How does a nanobody grip a helical surface where greasy and aromatic side chains lie interleaved with amides and charges? It has to cover the former while offering partners to the polar groups it buries. That is the problem posed by a YlbF family regulator from a Gemmatimonadota bacterium. All structures and binding outcomes here come from computation, and none has been measured.

Target sequence: MSALLNMAKDLGGALARTDEYQALRRAIRAADEDEDLTRLRQEMDGLEGRVSEALRAGQEPEEALAEQYNDTFGRLQTNASYQRLVAAQSNFDKVLMRVNETITRGLEEGGESRIILPS

Starting nanobody: QVQLVESGGGLVQPGGSLRLSCAASGFNIGLYPMNWYRQVPGQGLEWVTSIDFNGSTNYADSVKGRFTVSRDNPKSTVSLQMNSLKPEDTGVYYCMAQLSHRVDNLHWGQGTQVTVSS

The predicted pose of the binder on its target:
Amino acid sequence: MSALLNMAKDLGGALARTDEYQALRRAIRAADEDEDLTRLRQEMDGLEGRVSEALRAGQEPEEALAEQYNDTFGRLQTNASYQRLVAAQSNFDKVLMRVNETITRGLEEGGESRIILPS
Amino acid sequence: QVQLVESGGGLVQPGGSLRLSCAASGFNIGLYPMNWYRQVPGQGLEWVTSIDFNGSTNYADSVKGRFTVSRDNPKSTVSLQMNSLKPEDTGVYYCMAQLSHRVDNLHWGQGTQVTVSS
């Protein structure tokens, strides 16, 4: 058990050193320092809540709410800090996906490695 | 669970057209914004277009007038009509379901390759 946990910790360290993770950390800091993006994200939190509430009640959001949502959403999608954050998150998610696939292959091969093929 | 599957990519000459499709499952696409992104060789991930729950659309300047996004909520699909294609449009196109503007709650498909070359 402790050997397995040490390997997991080493893996976490290796992940933290990837270019993708470091870029994600920089993108997060840039997003936190972007006052316009911070305001847009806070506004989106509120708007998403109100839109979700209406839709769960089986109703269409009021025209003014839908218009405000679309305007704020458009501003968010064109914000350079947000674009970099989305890109950086996606790149790191691909790294994690490859790691998970490799772990899955290891489980499959580990289960099959007991079979000694005749030569 | 949320799954998105893109299709319709391929090789096309400059000036040509392609129509991409994104099949969604595991959630009601009528409740959320849906997006197209593209991975451009050597430049990284780029936002292309979005369509909100009401059908309102937004486009990146580089594709306005050439690309049209649409959704068919009963069929749980989003489509991207790409006209007047340029070599600069080459990339892997990803559908993304935006269940929240927070980047740790975005759902991506596996992508479909679009190549614009003579």
């Amino acid at each position: 058990m402790s050997a397995l946990l040490n390997m997991a910790k080493d893996l976490g360290g290796a992940l933290a050193r990837t270019d993708e993770y470091q870029a994600l950390r920089r993108a997060i800091r840039a997003a936190d320092e972007d006052e316009d993006l911070t305001r847009l994200r806070q506004e989106m939190d509120g708007l998403e809540g109100r839109v979700s509430e209406a839709l769960r009640a089986g109703q269409e959001p009021e025209e003014a709410l839908a218009e405000q949502y679309n305007d704020t959403f458009g501003r968010l999608q064109t914000n350079a800090s947000y674009q970099r954050l989305v890109a950086a998150q996606s790149n790191f998610d691909k790294v994690l996906m490859r790691v998970n696939e490799t772990i899955t292959r290891g489980l499959e091969e580990g289960g099959e490695s007991r079979i000694i093929l005749p030569s | 669970q949320v799954q998105l599957v893109e299709s319709g990519g391929g090789l096309v000459q400059p000036g040509g057209s392609l129509r991409l499709s994104c099949a969604a499952s595991g959630f009601n696409i009528g409740l959320y914004p849906m997006n197209w992104y593209r991975q451009v060789p050597g430049q990284g991930l780029e936002w292309v277009t979005s369509i909100d729950f009401n059908g309102s659309t937004n486009y990146a300047d580089s594709v306005k007038g050439r690309f049209t996004v649409s959704r068919d909520n009963p069929k749980s699909t989003v489509s991207l009509q790409m006209n007047s294609l340029k070599p600069e449009d080459t990339g892997v196109y990803y559908c993304m379901a935006q269940l929240s503007h927070r980047v740790d709650n975005l759902h991506w498909g596996q992508g479909t390759q679009v190549t614009v070359s003579s």

Numbering runs sequentially along each chain, with no antibody scheme applied. Every mutation is in the binder, and each trial is compared with the current lead, initially the starting nanobody.

The first trial pairs P33A in CDR1 with F53Y in CDR2. P33 rests on the target's Y69 and F73, and F53 on its V51, P61, A66 and Y69. Is this pair likely to hurt the interaction?

No, it should actually help, and both mutations enter the current lead. A33 keeps only F73, while Y53 trades A66 for the target's L55. The binder's S50 loses a hydrogen bond to the target's Q77. A smaller residue at 33 may let the loops settle differently, but either mutation could be responsible.

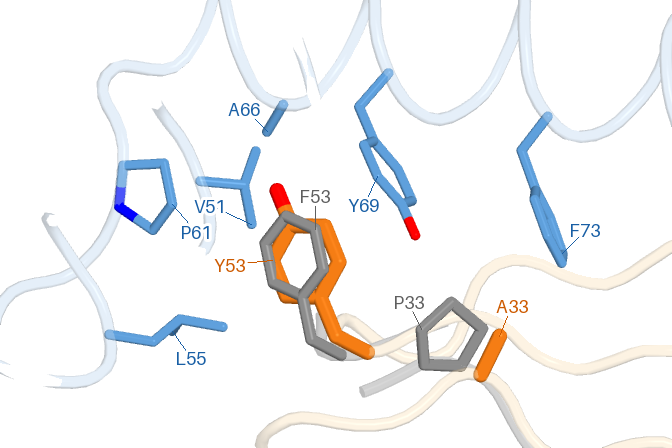
F53Y and P33A near the target's V51, L55, P61, Y69 and F73, with old side chains gray, new ones orange and target residues blue. Each close-up shows one of several predicted models, with close polar atoms joined by dashes; the text follows the consensus of the predictions, so the two can differ.

Suppose L31S and A33P were present in CDR1, where L31 meets the target's L55 and A33 its F73. Would the nanobody become a poorer binder?

Yes, it is predicted to be poorer, so the pair is dropped. Proline still reaches F73, but serine only grazes L55. Lost hydrophobic cover or the returning proline could explain the decline.

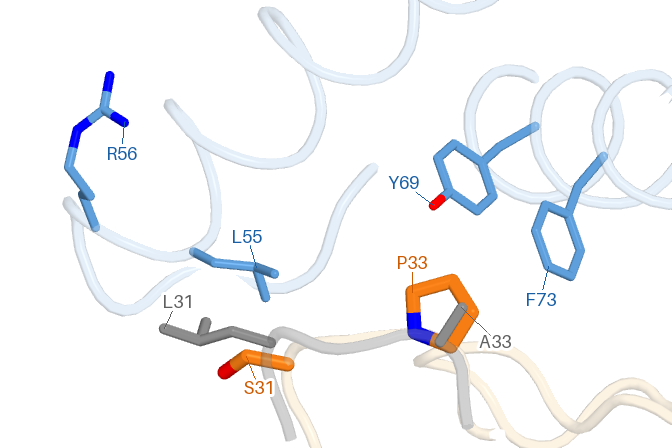
A33P and L31S with the target's L55, R56, Y69 and F73.

Next comes N58Y in CDR2, where the asparagine lies against the target's G74. Is that bad news for binding?

No, good news: predicted binding rises, and Y58 joins the current lead. The ring covers the target's F73 and G74, and the tyrosine forms a hydrogen bond to the backbone of its N70. Glycine leaves a helix surface open, which plausibly suits a larger side chain.

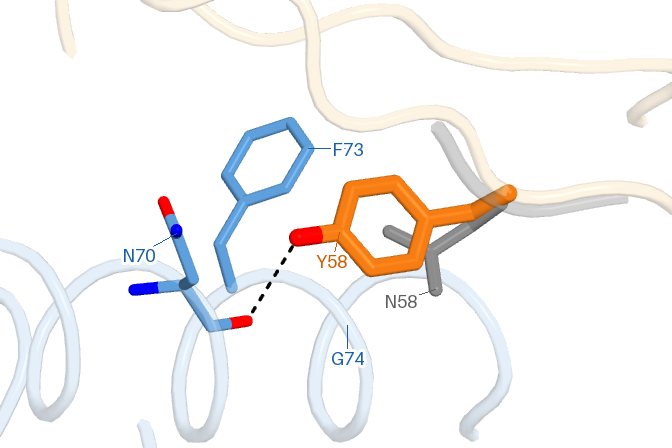
N58Y beside the target's N70, F73 and G74.

Y58I replaces that tyrosine, with its contacts to the target's N70, F73 and G74, while S100F replaces a CDR3 serine that skims the target's E48. Could they give a tighter hold?

No, the modelled hold is looser, and neither is kept. I58 touches G74 and the target's T78, and F100 meets E48 and the target's Y69. The binder's H101 loses a hydrogen bond to the backbone of the target's R41, so the new ring may disturb CDR3, though the isoleucine could also contribute.

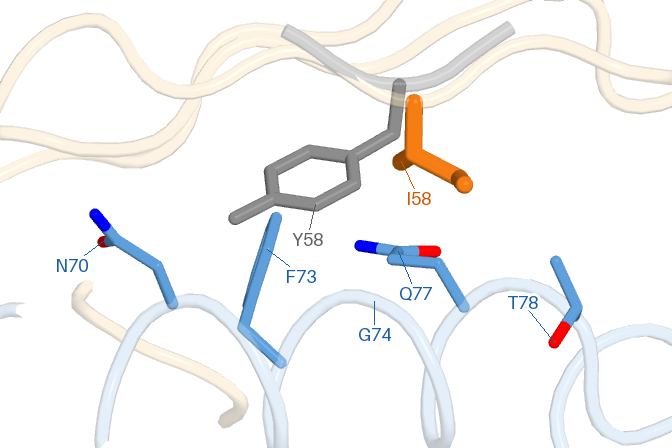
Y58I with the target's N70, F73, G74, Q77 and T78.

H101S changes a CDR3 histidine that nestles among the target's R41, M44, E48 and L76, with hydrogen bonds to R41, D45, E48 and Y82. Does it make the binder bind better?

No, predicted binding is far worse, and the histidine stays. Serine still touches M44 and bonds to E48 and Y82, but loses R41, D45 and L76. It is probably too short to do what the imidazole ring does, filling the pocket while bonding to its polar rim.

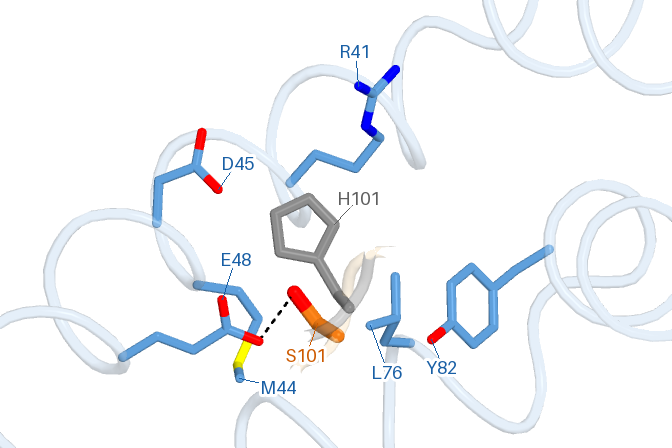
H101S among the target's R41, M44, D45, E48, L76 and Y82.

S50D alters a CDR2 serine that touches the target's F73 and again bonds to its Q77, while R102L removes a CDR3 salt bridge to its D45. Are they likely to hurt the interaction?

Yes, they likely hurt it badly, and both are discarded. D50 keeps F73 but loses the Q77 bond, and L102 finds no lasting partner. Burying a carboxylate beside an aromatic ring is probably costly, although this trial cannot separate that from the lost salt bridge.

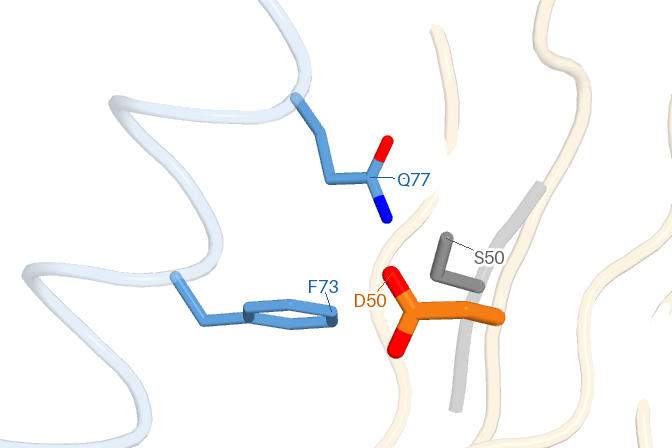
S50D next to the target's F73 and Q77.

Suppose CDR1 carried L31F and N35R, replacing a leucine against the target's L55 and R56 and an asparagine hydrogen-bonded to its Q77. Would this be a poorer binder?

Yes, a far poorer one by prediction, so the current lead stands. The complex cannot be placed reliably, leaving no new contacts to interpret. Arginine may be too long for the space beside Q77, but the phenylalanine cannot be cleared of blame.

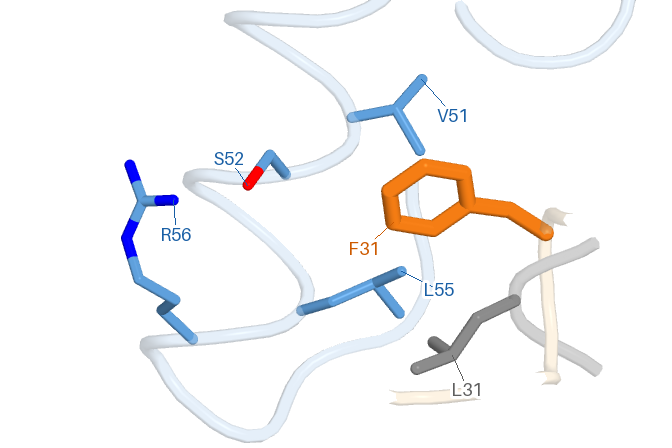
L31F with the target's V51, S52, L55 and R56.

D52T changes a CDR2 aspartate lying against the target's Y69 and F73, and V103P a CDR3 valine against its L85, V86 and Q89. Is this bad news for binding?

No, binding is predicted to rise, and both pass into the current lead. T52 keeps the two aromatic contacts and adds a hydrogen bond to the target's N70, while P103 retains L85 and Q89. A neutral threonine may suit those rings better than a charge, and proline may stiffen CDR3; their shares are unknown.

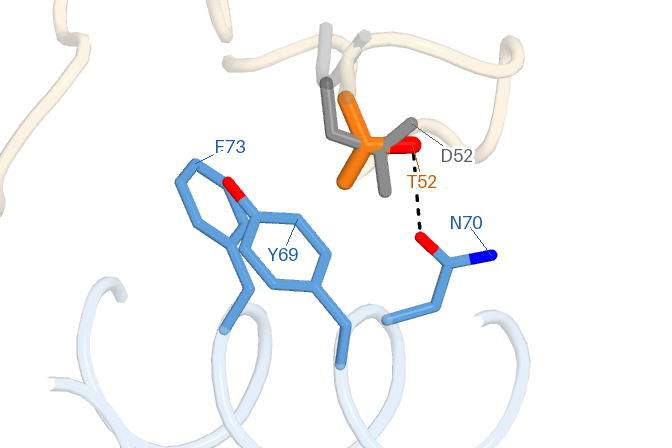
D52T against the target's Y69, N70 and F73.

Could Y58N, restoring the original residue in place of the tyrosine that covers the target's F73 and G74 and bonds to its N70, tighten the hold?

No, the predicted hold stays similar, and Y58 remains. Asparagine only brushes F73 and G74. This is surprising given the tyrosine's earlier gain; perhaps T52, now bonded to N70, makes position 58 less important.

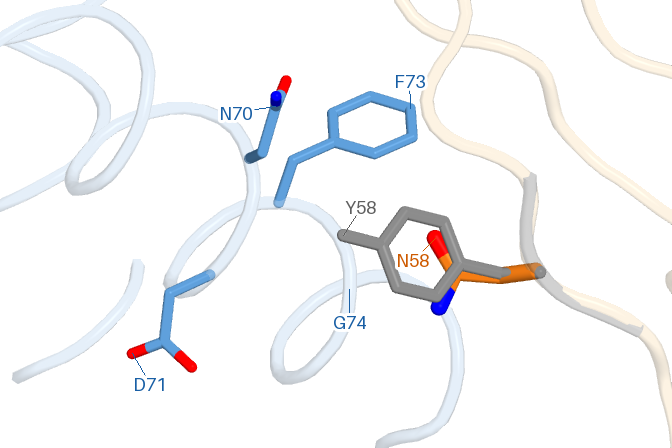
Y58N near the target's N70, D71, F73 and G74.

L31A shortens the leucine on the target's L55 and R56, and Y58L replaces the tyrosine along its N70, F73 and G74. Do they improve binding?

No, computed binding stays about the same, and neither is adopted. A31 hardly reaches L55, while L58 covers F73 and G74 without the hydrogen bond. Both original side chains seem dispensable here, which hints that the returning proline mattered in the earlier decline with L31S.

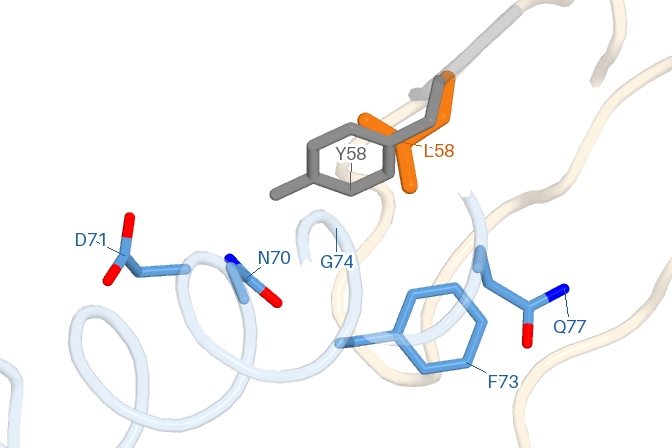
Y58L with the target's N70, D71, F73, G74 and Q77.

Is Y58F, which removes just the hydroxyl bonded to the backbone of the target's N70, likely to hurt the interaction?

No, the predicted interaction is about the same, and the current lead is unchanged. The ring still lies over the target's F73 and G74. The hydrogen bond apparently adds little in this setting.

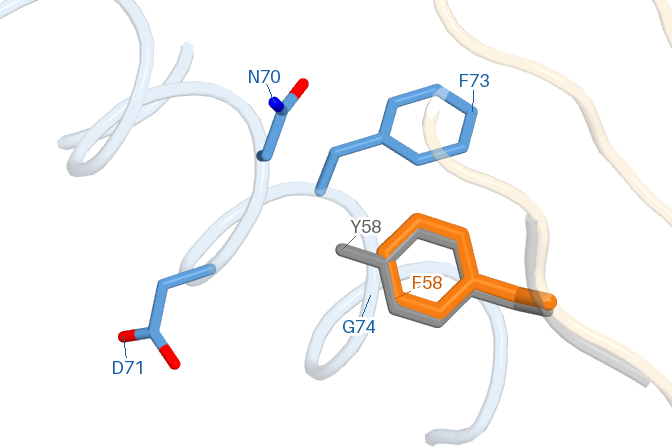
Y58F beside the target's N70, D71, F73 and G74.

Suppose S50R replaced the small serine that touches the target's F73 and bonds to its Q77. Would the nanobody become a poorer binder?

Yes, it is expected to be far poorer, and the mutation is rejected. No trustworthy arrangement of the complex emerges. Together with the aspartate trial, this suggests that the enclosed spot beside F73 tolerates charge or added bulk poorly.

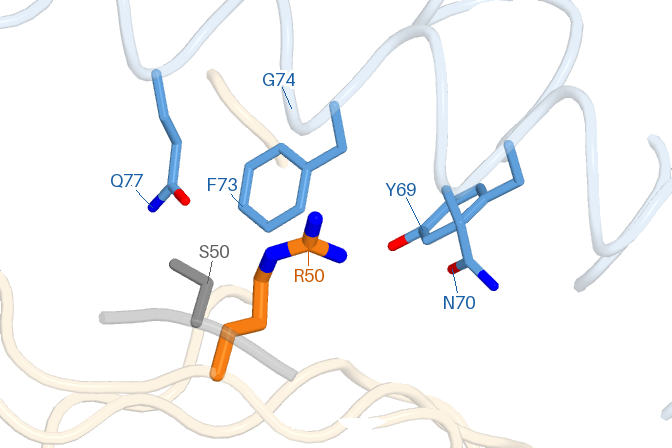
S50R with the target's Y69, N70, F73, G74 and Q77.

L106V shortens a CDR3 leucine that leans on the target's V86. Is that bad news for binding?

No, the prediction is neutral, and the leucine is retained. Valine has no consistent target contact, but the binder's P103 now reaches V86. Neighbors may simply cover for it.

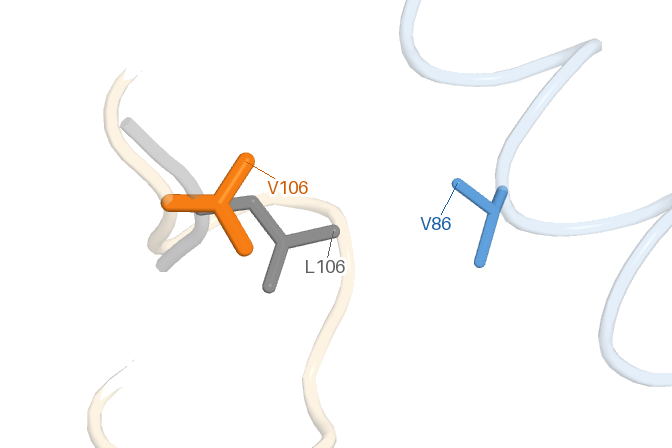
L106V near the target's V86.

Y58F returns with R102K. The tyrosine meets the target's N70, F73 and G74, and the arginine pairs with its D45 while sitting near its similarly charged R41. Could these two give a tighter hold?

No, the modelled hold is similar, so neither is carried forward. F58 keeps F73 and G74, and lysine only grazes D45. The salt bridge seems to be worth little overall, perhaps because repulsion from R41 offsets it.

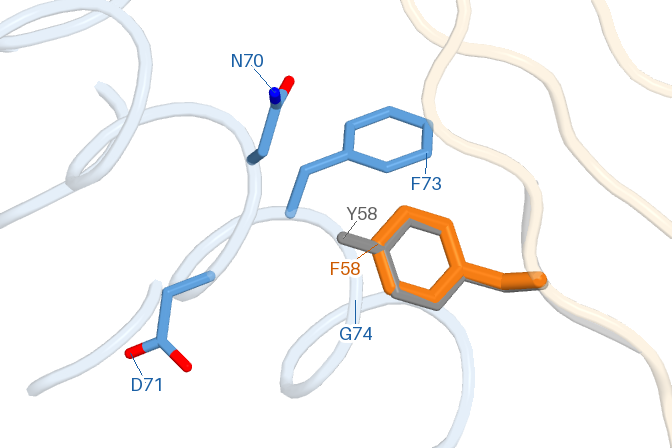
Y58F with the target's N70, D71, F73 and G74.

L31K puts a charge where leucine meets the target's L55 and R56, and A33F enlarges the alanine against its F73. Does the binder bind better?

No, predicted binding is far worse, and both are dropped. K31 makes no stable contact. F33 reaches the target's Y69 and F73, but the binder's T52 loses both rings and its bond to the target's N70. The phenylalanine probably crowds T52 out, and lysine near R56 may add repulsion.

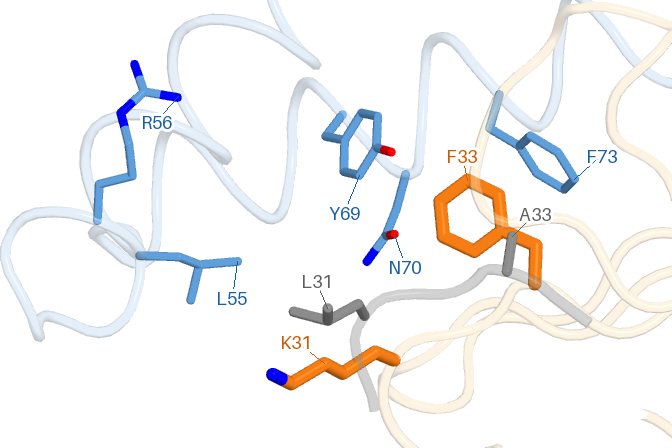
A33F and L31K with the target's L55, R56, Y69, N70 and F73.

Is S56A, at a CDR2 serine that touches and hydrogen-bonds to the target's N70, likely to hurt the interaction?

No, it probably stays the same in the model, and the current lead keeps its serine. Alanine holds the contact without the bond. N70 has other binder partners, which may make this one redundant.

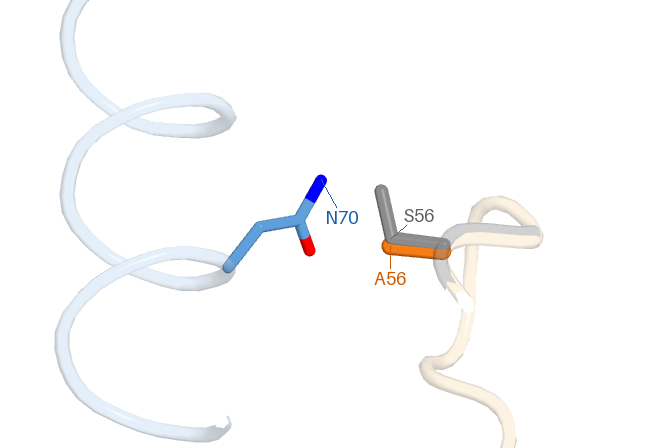
S56A beside the target's N70.

Suppose CDR2 carried T52W and N54L. T52 fits against the target's Y69, N70 and F73, and both T52 and N54 hydrogen-bond to N70. Would this be a poorer binder?

Yes, far poorer in the prediction, and the pair is set aside. The binder's position on the target becomes uncertain. Tryptophan may not fit in the threonine's space, and N70 stands to lose polar partners, but neither explanation is tested alone.

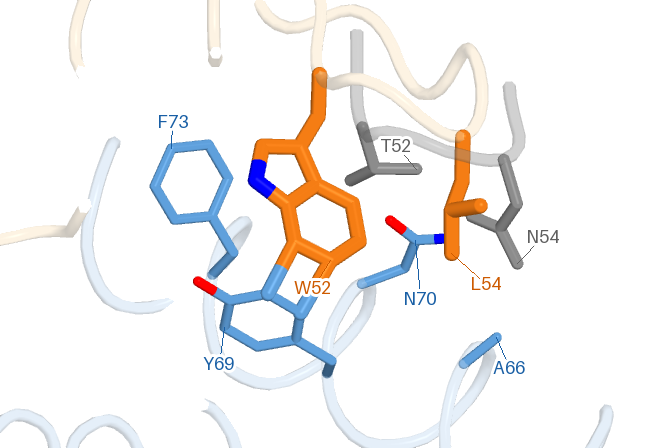
T52W and N54L with the target's A66, Y69, N70 and F73.

In CDR1, G30Y replaces a glycine that skims the target's L55, and L31N the leucine against its L55 and R56. Is this bad news for binding?

No, predicted binding is essentially unchanged, and neither is taken up. Y30 still scarcely meets L55, while N31 keeps L55 and loses R56. This edge appears permissive, and a large ring seems to earn little where it hardly reaches the target.

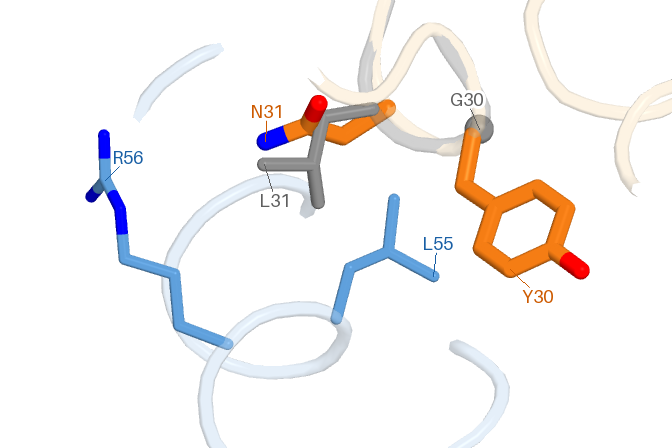
L31N and G30Y near the target's L55 and R56.

Y53G removes the ring lying among the target's V51, L55, P61 and Y69, while S56F replaces the serine bonded to its N70. Could they tighten the hold?

No, the predicted hold is looser, and the current lead stands. G53 only brushes L55, and F56 touches N70 without bonding. Since S56A gave up that bond harmlessly, the uncovered hydrophobic patch is the likelier cause, though the bulk of F56 may contribute.

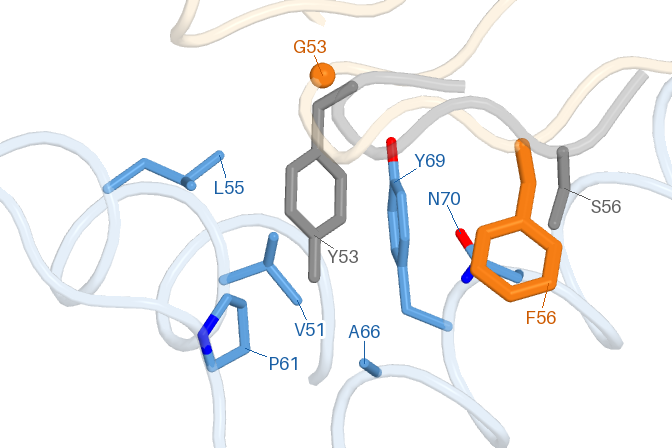
Y53G and S56F with the target's V51, L55, P61, A66, Y69 and N70.

Which design is best overall? It is the one from the eighth trial, carrying P33A, D52T, F53Y, N58Y and V103P. It is predicted to bind far better than the start, with a confidently modelled interface.

Final nanobody: QVQLVESGGGLVQPGGSLRLSCAASGFNIGLYAMNWYRQVPGQGLEWVTSITYNGSTYYADSVKGRFTVSRDNPKSTVSLQMNSLKPEDTGVYYCMAQLSHRPDNLHWGQGTQVTVSS

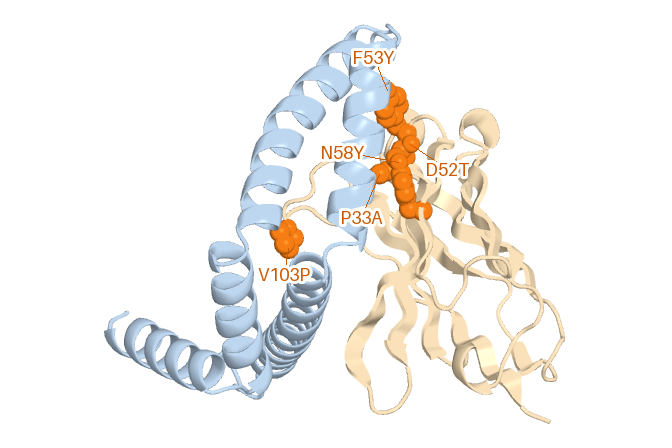
The whole final complex, with the target pale blue, the binder pale orange and side chains that differ from the start as orange spheres.

So what does this target want from a binder? The predictions favor histidine at binder position 101, filling the pocket lined by the target's R41, M44, E48, L76 and Y82 and bonding to its D45. Around the target's Y69, N70, F73 and Q77, they favor small, uncharged binder residues: A33, N35, S50 and T52. They also favor an aromatic at 53 over the target's V51, L55 and P61. Much of this evidence comes from paired mutations.

The binder's P103 rests on the target's L85 and Q89, and framework residues Y37, L45, W47 and W108 cover the surface from Q77 to S90, though these four are never varied. Tyrosine at 58 helps when introduced, but later proves replaceable by phenylalanine, leucine or asparagine. Binder positions 30, 31, 56, 102 and 106 accept some substitutions with little predicted change.

The predictions argue against shrinking H101 or putting arginine at 50. Less directly, they argue against stripping the ring from 53, burying aspartate at 50, or forcing large side chains into 33, 35 or 52.